# A nanobody on a fungal Cx9C protein: the interface, substitution by substitution

## The target and its site

The target is Cx9C motif-containing protein 4, a mitochondrial protein from the fungal order Helotiales; the chain used may be one domain of it. Proteins with paired Cx9C motifs typically fold into a helical hairpin held together by disulfide bonds. The binder is a nanobody, numbered sequentially along the chain shown.

Target sequence: MLKRQRIQACLGKNSYQESKCQAQIDALYECCNSFYARNGDEAKSVCCPQASLLRLKMKQRAEESSKR

Starting nanobody: QVQLVESGGGLVQAGGSLRLSCAASGADASPTLMTWFRQAPGKEREFVAAVLVVFNLETYLPSVKGRFTISRDNAKNTVYLQMSSLKPEDTAVYYCGGEFRRLGSSPEAHRYWGQGTQVTVSS

Predicted starting complex, target first:
Amino acid sequence: MLKRQRIQACLGKNSYQESKCQAQIDALYECCNSFYARNGDEAKSVCCPQASLLRLKMKQRAEESSKR
Amino acid sequence: QVQLVESGGGLVQAGGSLRLSCAASGADASPTLMTWFRQAPGKEREFVAAVLVVFNLETYLPSVKGRFTISRDNAKNTVYLQMSSLKPEDTAVYYCGGEFRRLGSSPEAHRYWGQGTQVTVSS
Repeated sequence: MLKRQRIQACLGKNSYQESKCQAQIDALYECCNSFYARNGDEAKSVCCPQASLLRLKMKQRAEESSKR
Repeated sequence: QVQLVESGGGLVQAGGSLRLSCAASGADASPTLMTWFRQAPGKEREFVAAVLVVFNLETYLPSVKGRFTISRDNAKNTVYLQMSSLKPEDTAVYYCGGEFRRLGSSPEAHRYWGQGTQVTVSS
């Protein structure tokens, strides 16, 4: 799970400021979204939240980005 | 505004255990990242543990990994730090910190800190 390790490294480098690690966090969102696209929403992964939560959070993050 | 209140500190003998709690209040925000830091007298504040909420991604200071566990109770908006195999060098004031996003507000996460809870580990 390289994307989780990249998030952990970024947070450590940035004094645990989530705002400075958005690219790494986005990459994990996309990885999980692709997992559900391939395997269906009932599939399970220890690295991903439930599909409905994932999509809600992705929508919220996209709306926040478009307001910039 | 979010308020963070730590509890559960105290005096414990080496080898003992404590569970710290960090209760969050403030209606409009949900946590995105929760952290524990500690500060011993005469030393700079030191990272202890964090959890990135959506992915339940935990990170630990190497010297506490395997002894400390961060966890959450989403229903109570509370983060815990379970400490075991405590050592005198774990003596510090422990602070809870968190980043929260308000619904319908700007994209910036807001960072909040508690007042701290004292942990003292005697030999």

Structures and binding changes alike are computed: a structure-prediction model judges each variant's interface, and nothing here is measured.

The site is largely helical. R4, I7, Q8 and L11 line one stretch, E18 to Y29 another, and L53 to E63 a third, with loop residues Y16, P49 and E64 to S66 filling the edges. It mixes greasy patches with many charges. In the starting pose, CDR2 covers the apolar ground: binder F55 lies on target L28, Y29 and P49, and binder L57 on target R4, I7 and Q8. CDR3 faces the charged rim, where binder R101 forms a salt bridge with target E64.

Each mutant below is built on the incumbent, the best design so far, and compared with it.

## CDR2 and the outer part of CDR3

The first mutant is V54L/R101T/P107G. In the starting design, V54 rests on target Y29, P49 and K57, R101 holds its salt bridge with target E64 despite the nearby positive charge of target R61, and P107 leans on target E64. Given V54L/R101T/P107G, the mutant is expected to fall far short of the incumbent in binding the target, so the starting design stays. L54 adds contact with target L53, but T101 has no steady partner and G107 only grazes E64. Loss of the charge pairing is a likely contributor, though the three substitutions are not separated.

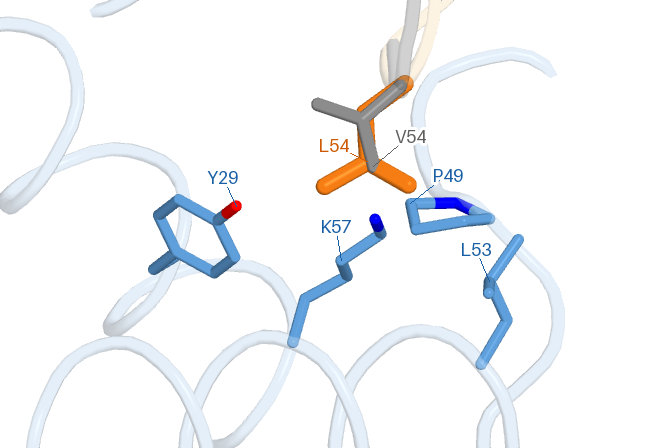
Close-up of V54L, with the old side chain in gray, the new one in orange and target residues Y29, P49, L53 and K57 in blue. Throughout, dashed lines are the polar contacts of just the one model drawn; the description keeps to bonds found in a majority of the models.

The next mutant, L57I/P107N/A109L, also starts from the original design. L57 lies on target R4, I7 and Q8, P107 touches target E64, and A109 has no steady contact. What happens to predicted binding with L57I/P107N/A109L is that it goes up, and the triple mutant becomes the incumbent. I57 keeps all three of its neighbors. N107 hydrogen-bonds to target E63 and to the backbone of target Q60, while L109 settles against target E18. Elsewhere, binder S30 gains a hydrogen bond to target K57. Asparagine's polar side chain can make bonds that proline's cannot, which may help, but the credit belongs to the group.

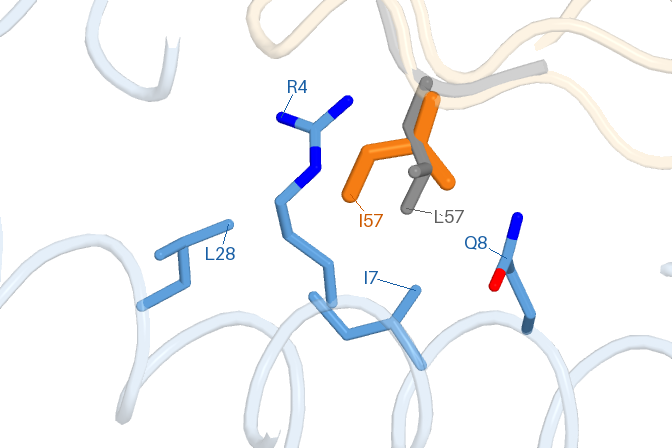
Close-up of L57I with target residues R4, I7, Q8 and L28.

I57S/S106D/L109F revisits two of those positions. I57 covers target R4, I7 and Q8, S106 lies at the fringe of target E63 and E64, and L109 rests on target E18. The prediction for I57S/S106D/L109F suggests much poorer binding to the target, and the incumbent is kept. The model finds no placement it trusts, so no new contacts can be read. Serine offers little apolar surface, and aspartate brings negative charge towards two glutamates; either could contribute, but the mutant cannot say which.

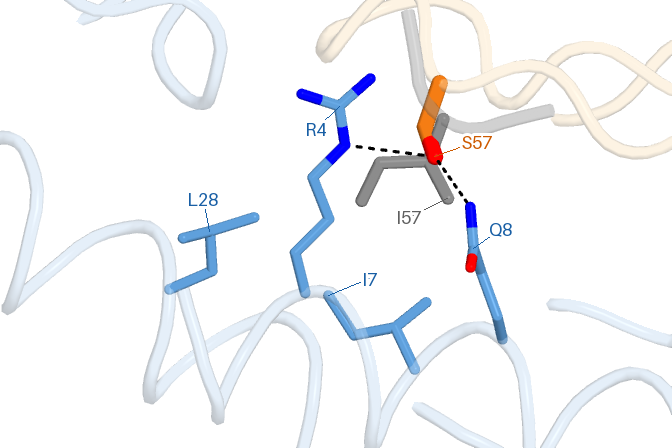
Close-up of I57S with target residues R4, I7, Q8 and L28.

## The Y16 contact and the R101 salt bridge

A50V is a single substitution in CDR2, where A50 sits against the ring of target Y16. In short, A50V pushes predicted binding downward, and the incumbent remains. V50 touches target L11 instead of Y16. Binder F37 picks up Y16, but binder T59 loses it, and binder L109 lets go of target E18. The larger side chain probably disturbs a closely fitted spot.

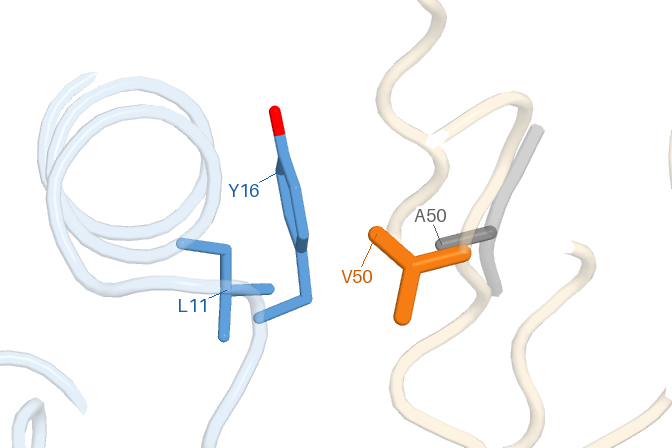
Close-up of A50V with target residues L11 and Y16.

The mutant E58R/R101Q/S106P spans CDR2 and CDR3. The backbone of E58 hydrogen-bonds to target Q8, R101 pairs with target E64 and lies along target Q60 and R61, and S106 stays at the edge of E63 and E64. Within the binder, the E58R/R101Q/S106P change sharply decreases its predicted affinity for the target, so it is not carried forward. R58 keeps the backbone bond to Q8, and P106 has only a marginal contact with E64. Q101 still hydrogen-bonds to E64, but a neutral side chain cannot form the salt bridge. That loss plausibly matters, with its share unresolved.

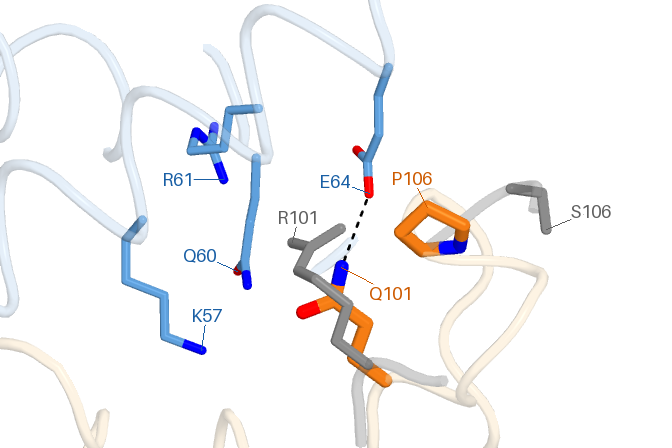
Close-up of R101Q and S106P with target residues K57, Q60, R61 and E64.

R101Y tests that position alone. The arginine it replaces has the same salt bridge to target E64 and the same contacts with target Q60 and R61. Given R101Y, the mutant is expected to fall well short of the incumbent in binding the target, and the incumbent stands. Y101 still lies against E64 but loses Q60 and R61. Binder A50 also loses target Y16, and binder E99 no longer rests on target E18. An aromatic ring supplies surface but no positive charge, the likeliest reason for the drop.

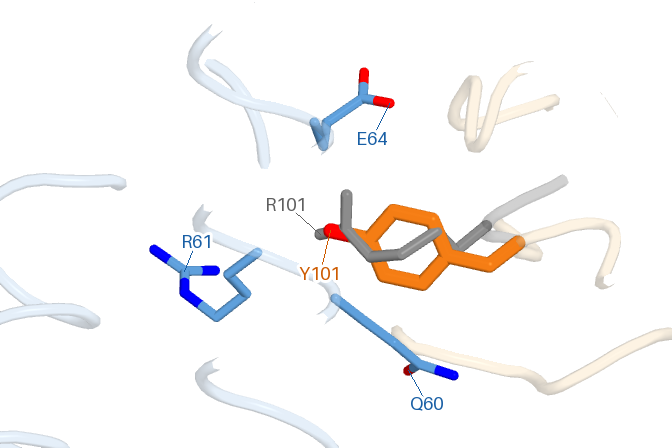
Close-up of R101Y with target residues Q60, R61 and E64.

S30Y/S106K/L109K changes CDR1 and CDR3 together. S30 hydrogen-bonds to target K57, S106 is marginal beside target E63 and E64, and L109 covers part of target E18. What happens to predicted binding with S30Y/S106K/L109K is that it goes down steeply; the incumbent is unchanged. Y30 makes only slight contact with K57 and Q60, K106 hardly meets E64, and K109 skims target S19 and Q22. Neither lysine gains a salt bridge, despite the acidic residues nearby. Swapping leucine for a charged chain may cost apolar contact, but the three effects remain entangled.

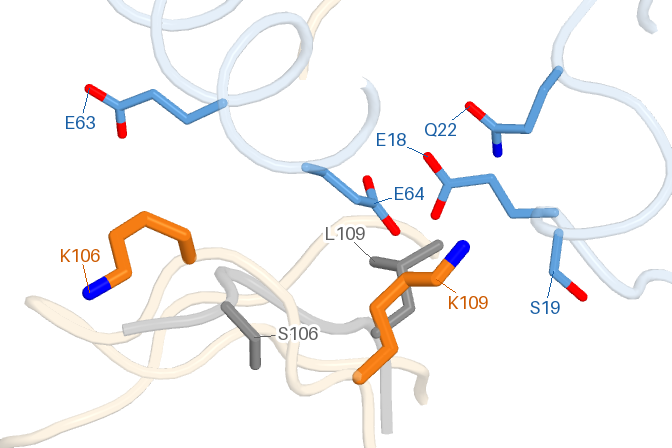
Close-up of S106K and L109K with target residues E18, S19, Q22, E63 and E64.

## CDR1, E99 and the end of CDR3

P31D places an acid in CDR1, where P31 has no steady target contact. The prediction for P31D suggests poorer binding to the target, and the incumbent is retained. D31 does form a salt bridge with target K57. Binder L33 also gains contacts with target E18, but binder A50 leaves Y16, L52 leaves E18 and V54 leaves K57. The new charge pair probably does not repay the packing lost around it.

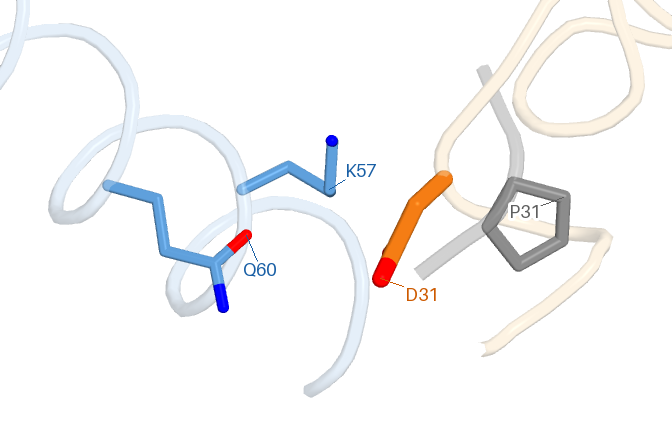
Close-up of P31D, with the old binder laid onto the new pose and target residues K57 and Q60 shown.

E99Q addresses a crowded point in CDR3. E99 hydrogen-bonds to the backbone of target E18 and lies against that residue, although both side chains are negative. In short, E99Q pushes predicted binding strongly downward, leaving the incumbent in place. Q99 bonds to the backbones of target Y16 and E18, so local hydrogen bonding is not lost. Farther away, binder S30 loses K57, F55 loses L54 and R101 loses its packing on R61. The contacts do not explain why removing a like-charge clash should cost so much.

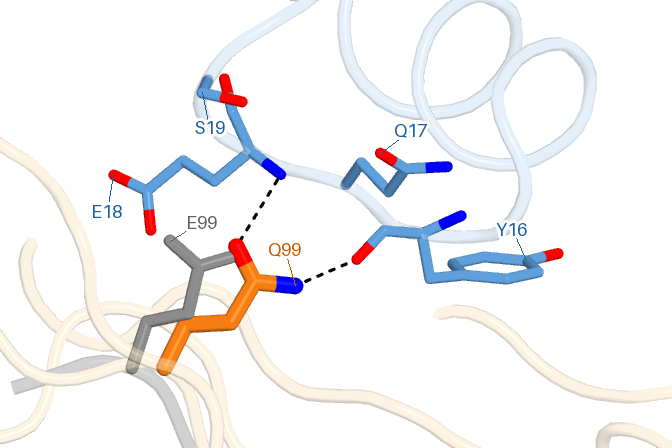
Close-up of E99Q with target residues Y16, Q17, E18 and S19.

V54P/R102N/S106G combines one CDR2 substitution with two in CDR3. V54 covers target Y29, P49 and K57, R102 has no steady contact, and S106 is only marginally placed by E63 and E64. Within the binder, the V54P/R102N/S106G change increases its predicted affinity for the target, and this mutant becomes the new incumbent. P54 adds target L53 to its contacts, N102 remains without a partner, and the backbone of G106 hydrogen-bonds to the backbone of target S65. In CDR1, S30 now bonds to Q60 and the backbone of P31 to K57. Glycine's lack of a side chain may ease the approach to S65, but no single substitution can be credited.

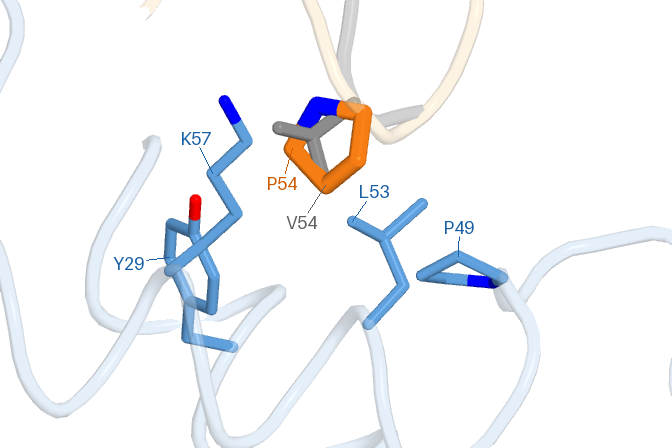
Close-up of V54P with target residues Y29, P49, L53 and K57.

## The E64–S66 edge and its neighbors

E108R reverses a charge at the end of CDR3. E108 hydrogen-bonds to target S65 and S66, including the backbone of S66, but also sits near the negative charge of target E64. Given E108R, the mutant is expected to roughly equal the incumbent in binding the target; it is not carried forward. R108 keeps a bond to the S66 backbone and lies against target K67, while the other serine bonds disappear. Relief from the E64 repulsion may offset those losses.

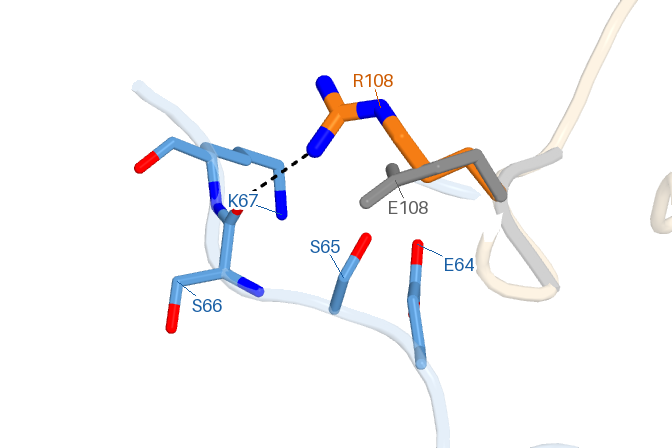
Close-up of E108R with target residues E64, S65, S66 and K67.

T32S/R101Y/E108R puts that reversal in company. T32 hydrogen-bonds to target E18, R101 pairs with target E64, and E108 holds the serines at S65 and S66. What happens to predicted binding with T32S/R101Y/E108R is that it goes down markedly, and the incumbent stays. S32 preserves the bond to E18. Y101 touches R61 and E64 without a salt bridge, R108 has only weak contact with E64 and K67, and G106 loses its bond to S65. The missing arginine charge is a reasonable suspect, since R101Y alone was also predicted to be costly.

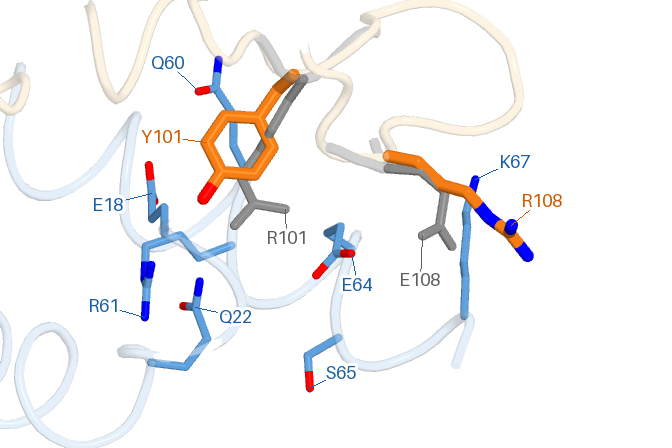
Close-up of R101Y and E108R with target residues E18, Q22, Q60, R61, E64, S65 and K67.

I57V/R101L/E108L makes three positions apolar or keeps them so. I57 lies on target R4, I7 and Q8, R101 forms the salt bridge with E64, and E108 bonds to S65 and S66. The prediction for I57V/R101L/E108L suggests far poorer binding to the target, so the incumbent holds. The modelled complex is too uncertain to assign new contacts. Leucine at 101 cannot pair with E64, a probable part of the loss; valine's own effect stays unknown.

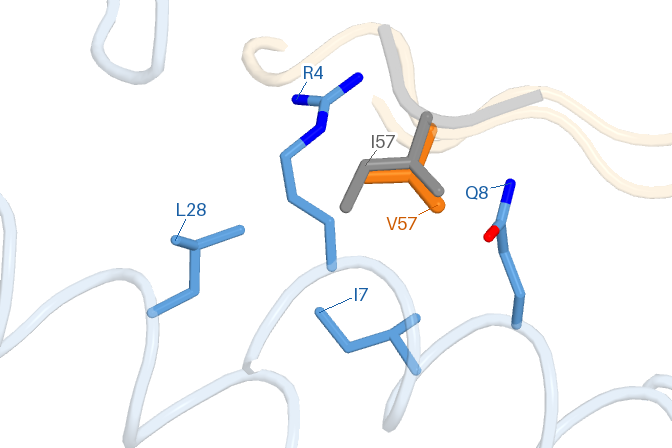
Close-up of I57V with target residues R4, I7, Q8 and L28.

P54V restores the original residue at one position. P54 covers target Y29, P49, L53 and K57. In short, P54V pushes predicted binding nowhere in particular, and P54 is retained. V54 keeps all of these except L53. The S30 bond to Q60 and the P31 backbone bond to K57 disappear, while the backbone of binder N56 gains a bond to target R4. Both side chains are compact and apolar, which may be why either serves.

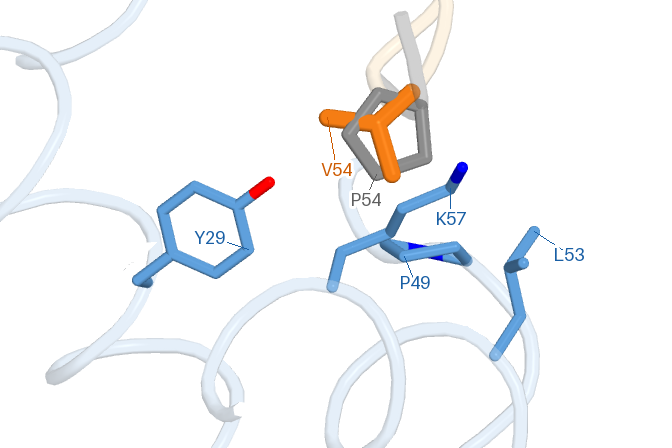
Close-up of P54V with target residues Y29, P49, L53 and K57.

## E18, E64 and the R4–Q8 patch

E99S returns to the residue facing target E18. E99 still bonds to the E18 backbone and presses against that residue, negative beside negative. Within the binder, the E99S change increases its predicted affinity for the target, and E99S joins the incumbent. S99 makes only light contact with E18, and binder L33 now rests there. Serine removes both charge and bulk, whereas glutamine removed only the charge; the smaller size may therefore be what suits this spot.

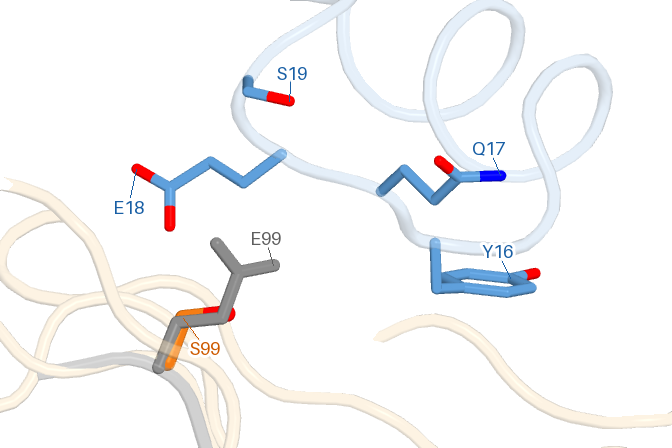
Close-up of E99S with target residues Y16, Q17, E18 and S19.

R101Y is tried again in this changed setting, where R101 still pairs with target E64 and lies on Q60 and R61. Given R101Y, the mutant is again expected to fall far short of the incumbent in binding the target, and R101 is kept. Y101 touches Q60, R61 and E64, so the contact surface largely survives while the salt bridge does not. Binder A50 also loses Y16, and G106 exchanges its bond to S65 for one to K67. The result again points to the positive charge.

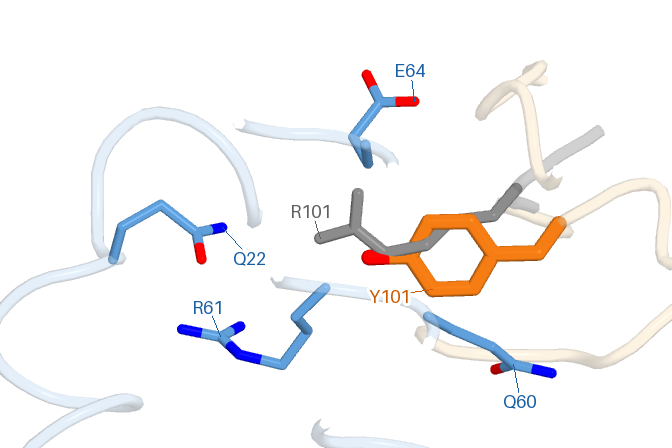
Close-up of R101Y with target residues Q22, Q60, R61 and E64.

I57E puts an acid on the CDR2 patch, where I57 rests on target R4 and Q8. What happens to predicted binding with I57E is that it goes down heavily, and I57 stays. The model gives no dependable pose, so even a pairing with nearby R4 cannot be claimed. A charged side chain probably fits poorly where an apolar one was packed.

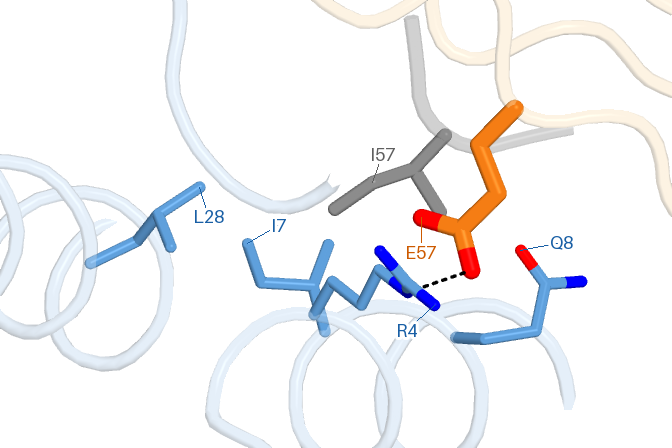
Close-up of I57E with target residues R4, I7, Q8 and L28.

## The final interface

The best design is the E99S mutant, which also carries L57I, P107N, A109L, V54P, R102N and S106G. Its binding is predicted to be far better than that of the starting nanobody, with a confidently modelled interface.

Final nanobody: QVQLVESGGGLVQAGGSLRLSCAASGADASPTLMTWFRQAPGKEREFVAAVLVPFNIETYLPSVKGRFTISRDNAKNTVYLQMSSLKPEDTAVYYCGGSFRNLGSGNELHRYWGQGTQVTVSS

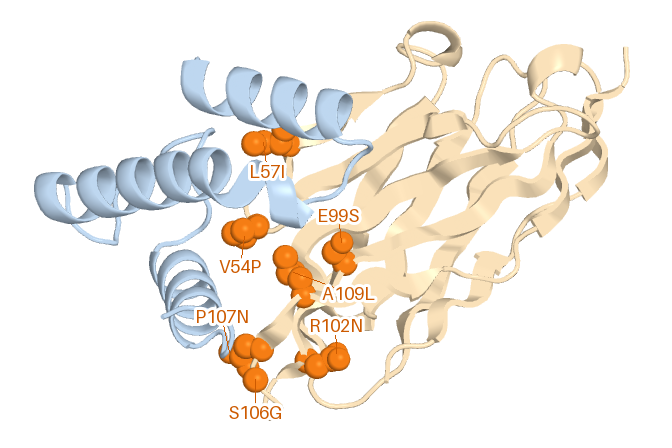
The whole final complex, with the target in pale blue, the binder in pale orange and the side chains that differ from the start as orange spheres.

## What this target wants from a binder

The predictions favor a positive charge at binder 101, facing target E64. Tyrosine fails there alone in two backgrounds, and every group that replaces the arginine also falls far behind. Surface contact or a neutral hydrogen bond does not appear to be enough.

At 57, they favor an apolar side chain over target R4 and Q8. Glutamate is costly alone; isoleucine's advantage over leucine, and the effects of serine and valine, are not isolated. Position 50 favors small alanine beside target Y16, and 99 favors small serine by target E18 over glutamate or, in an earlier background, glutamine.

Other positions look more forgiving. Proline and valine are nearly equivalent at 54, as are glutamate and arginine at 108. N107, L109 and G106 arrived in favorable groups, so they are sensible choices rather than proven contributors. Binder F55, broadly packed on the target's apolar surface, was never varied.

The main things to avoid are losing the charge at 101, putting an acid at 57, enlarging residue 50, and adding an acid at 31 merely to reach target K57. A new salt bridge is worth little, on these predictions, if the surrounding packing loosens.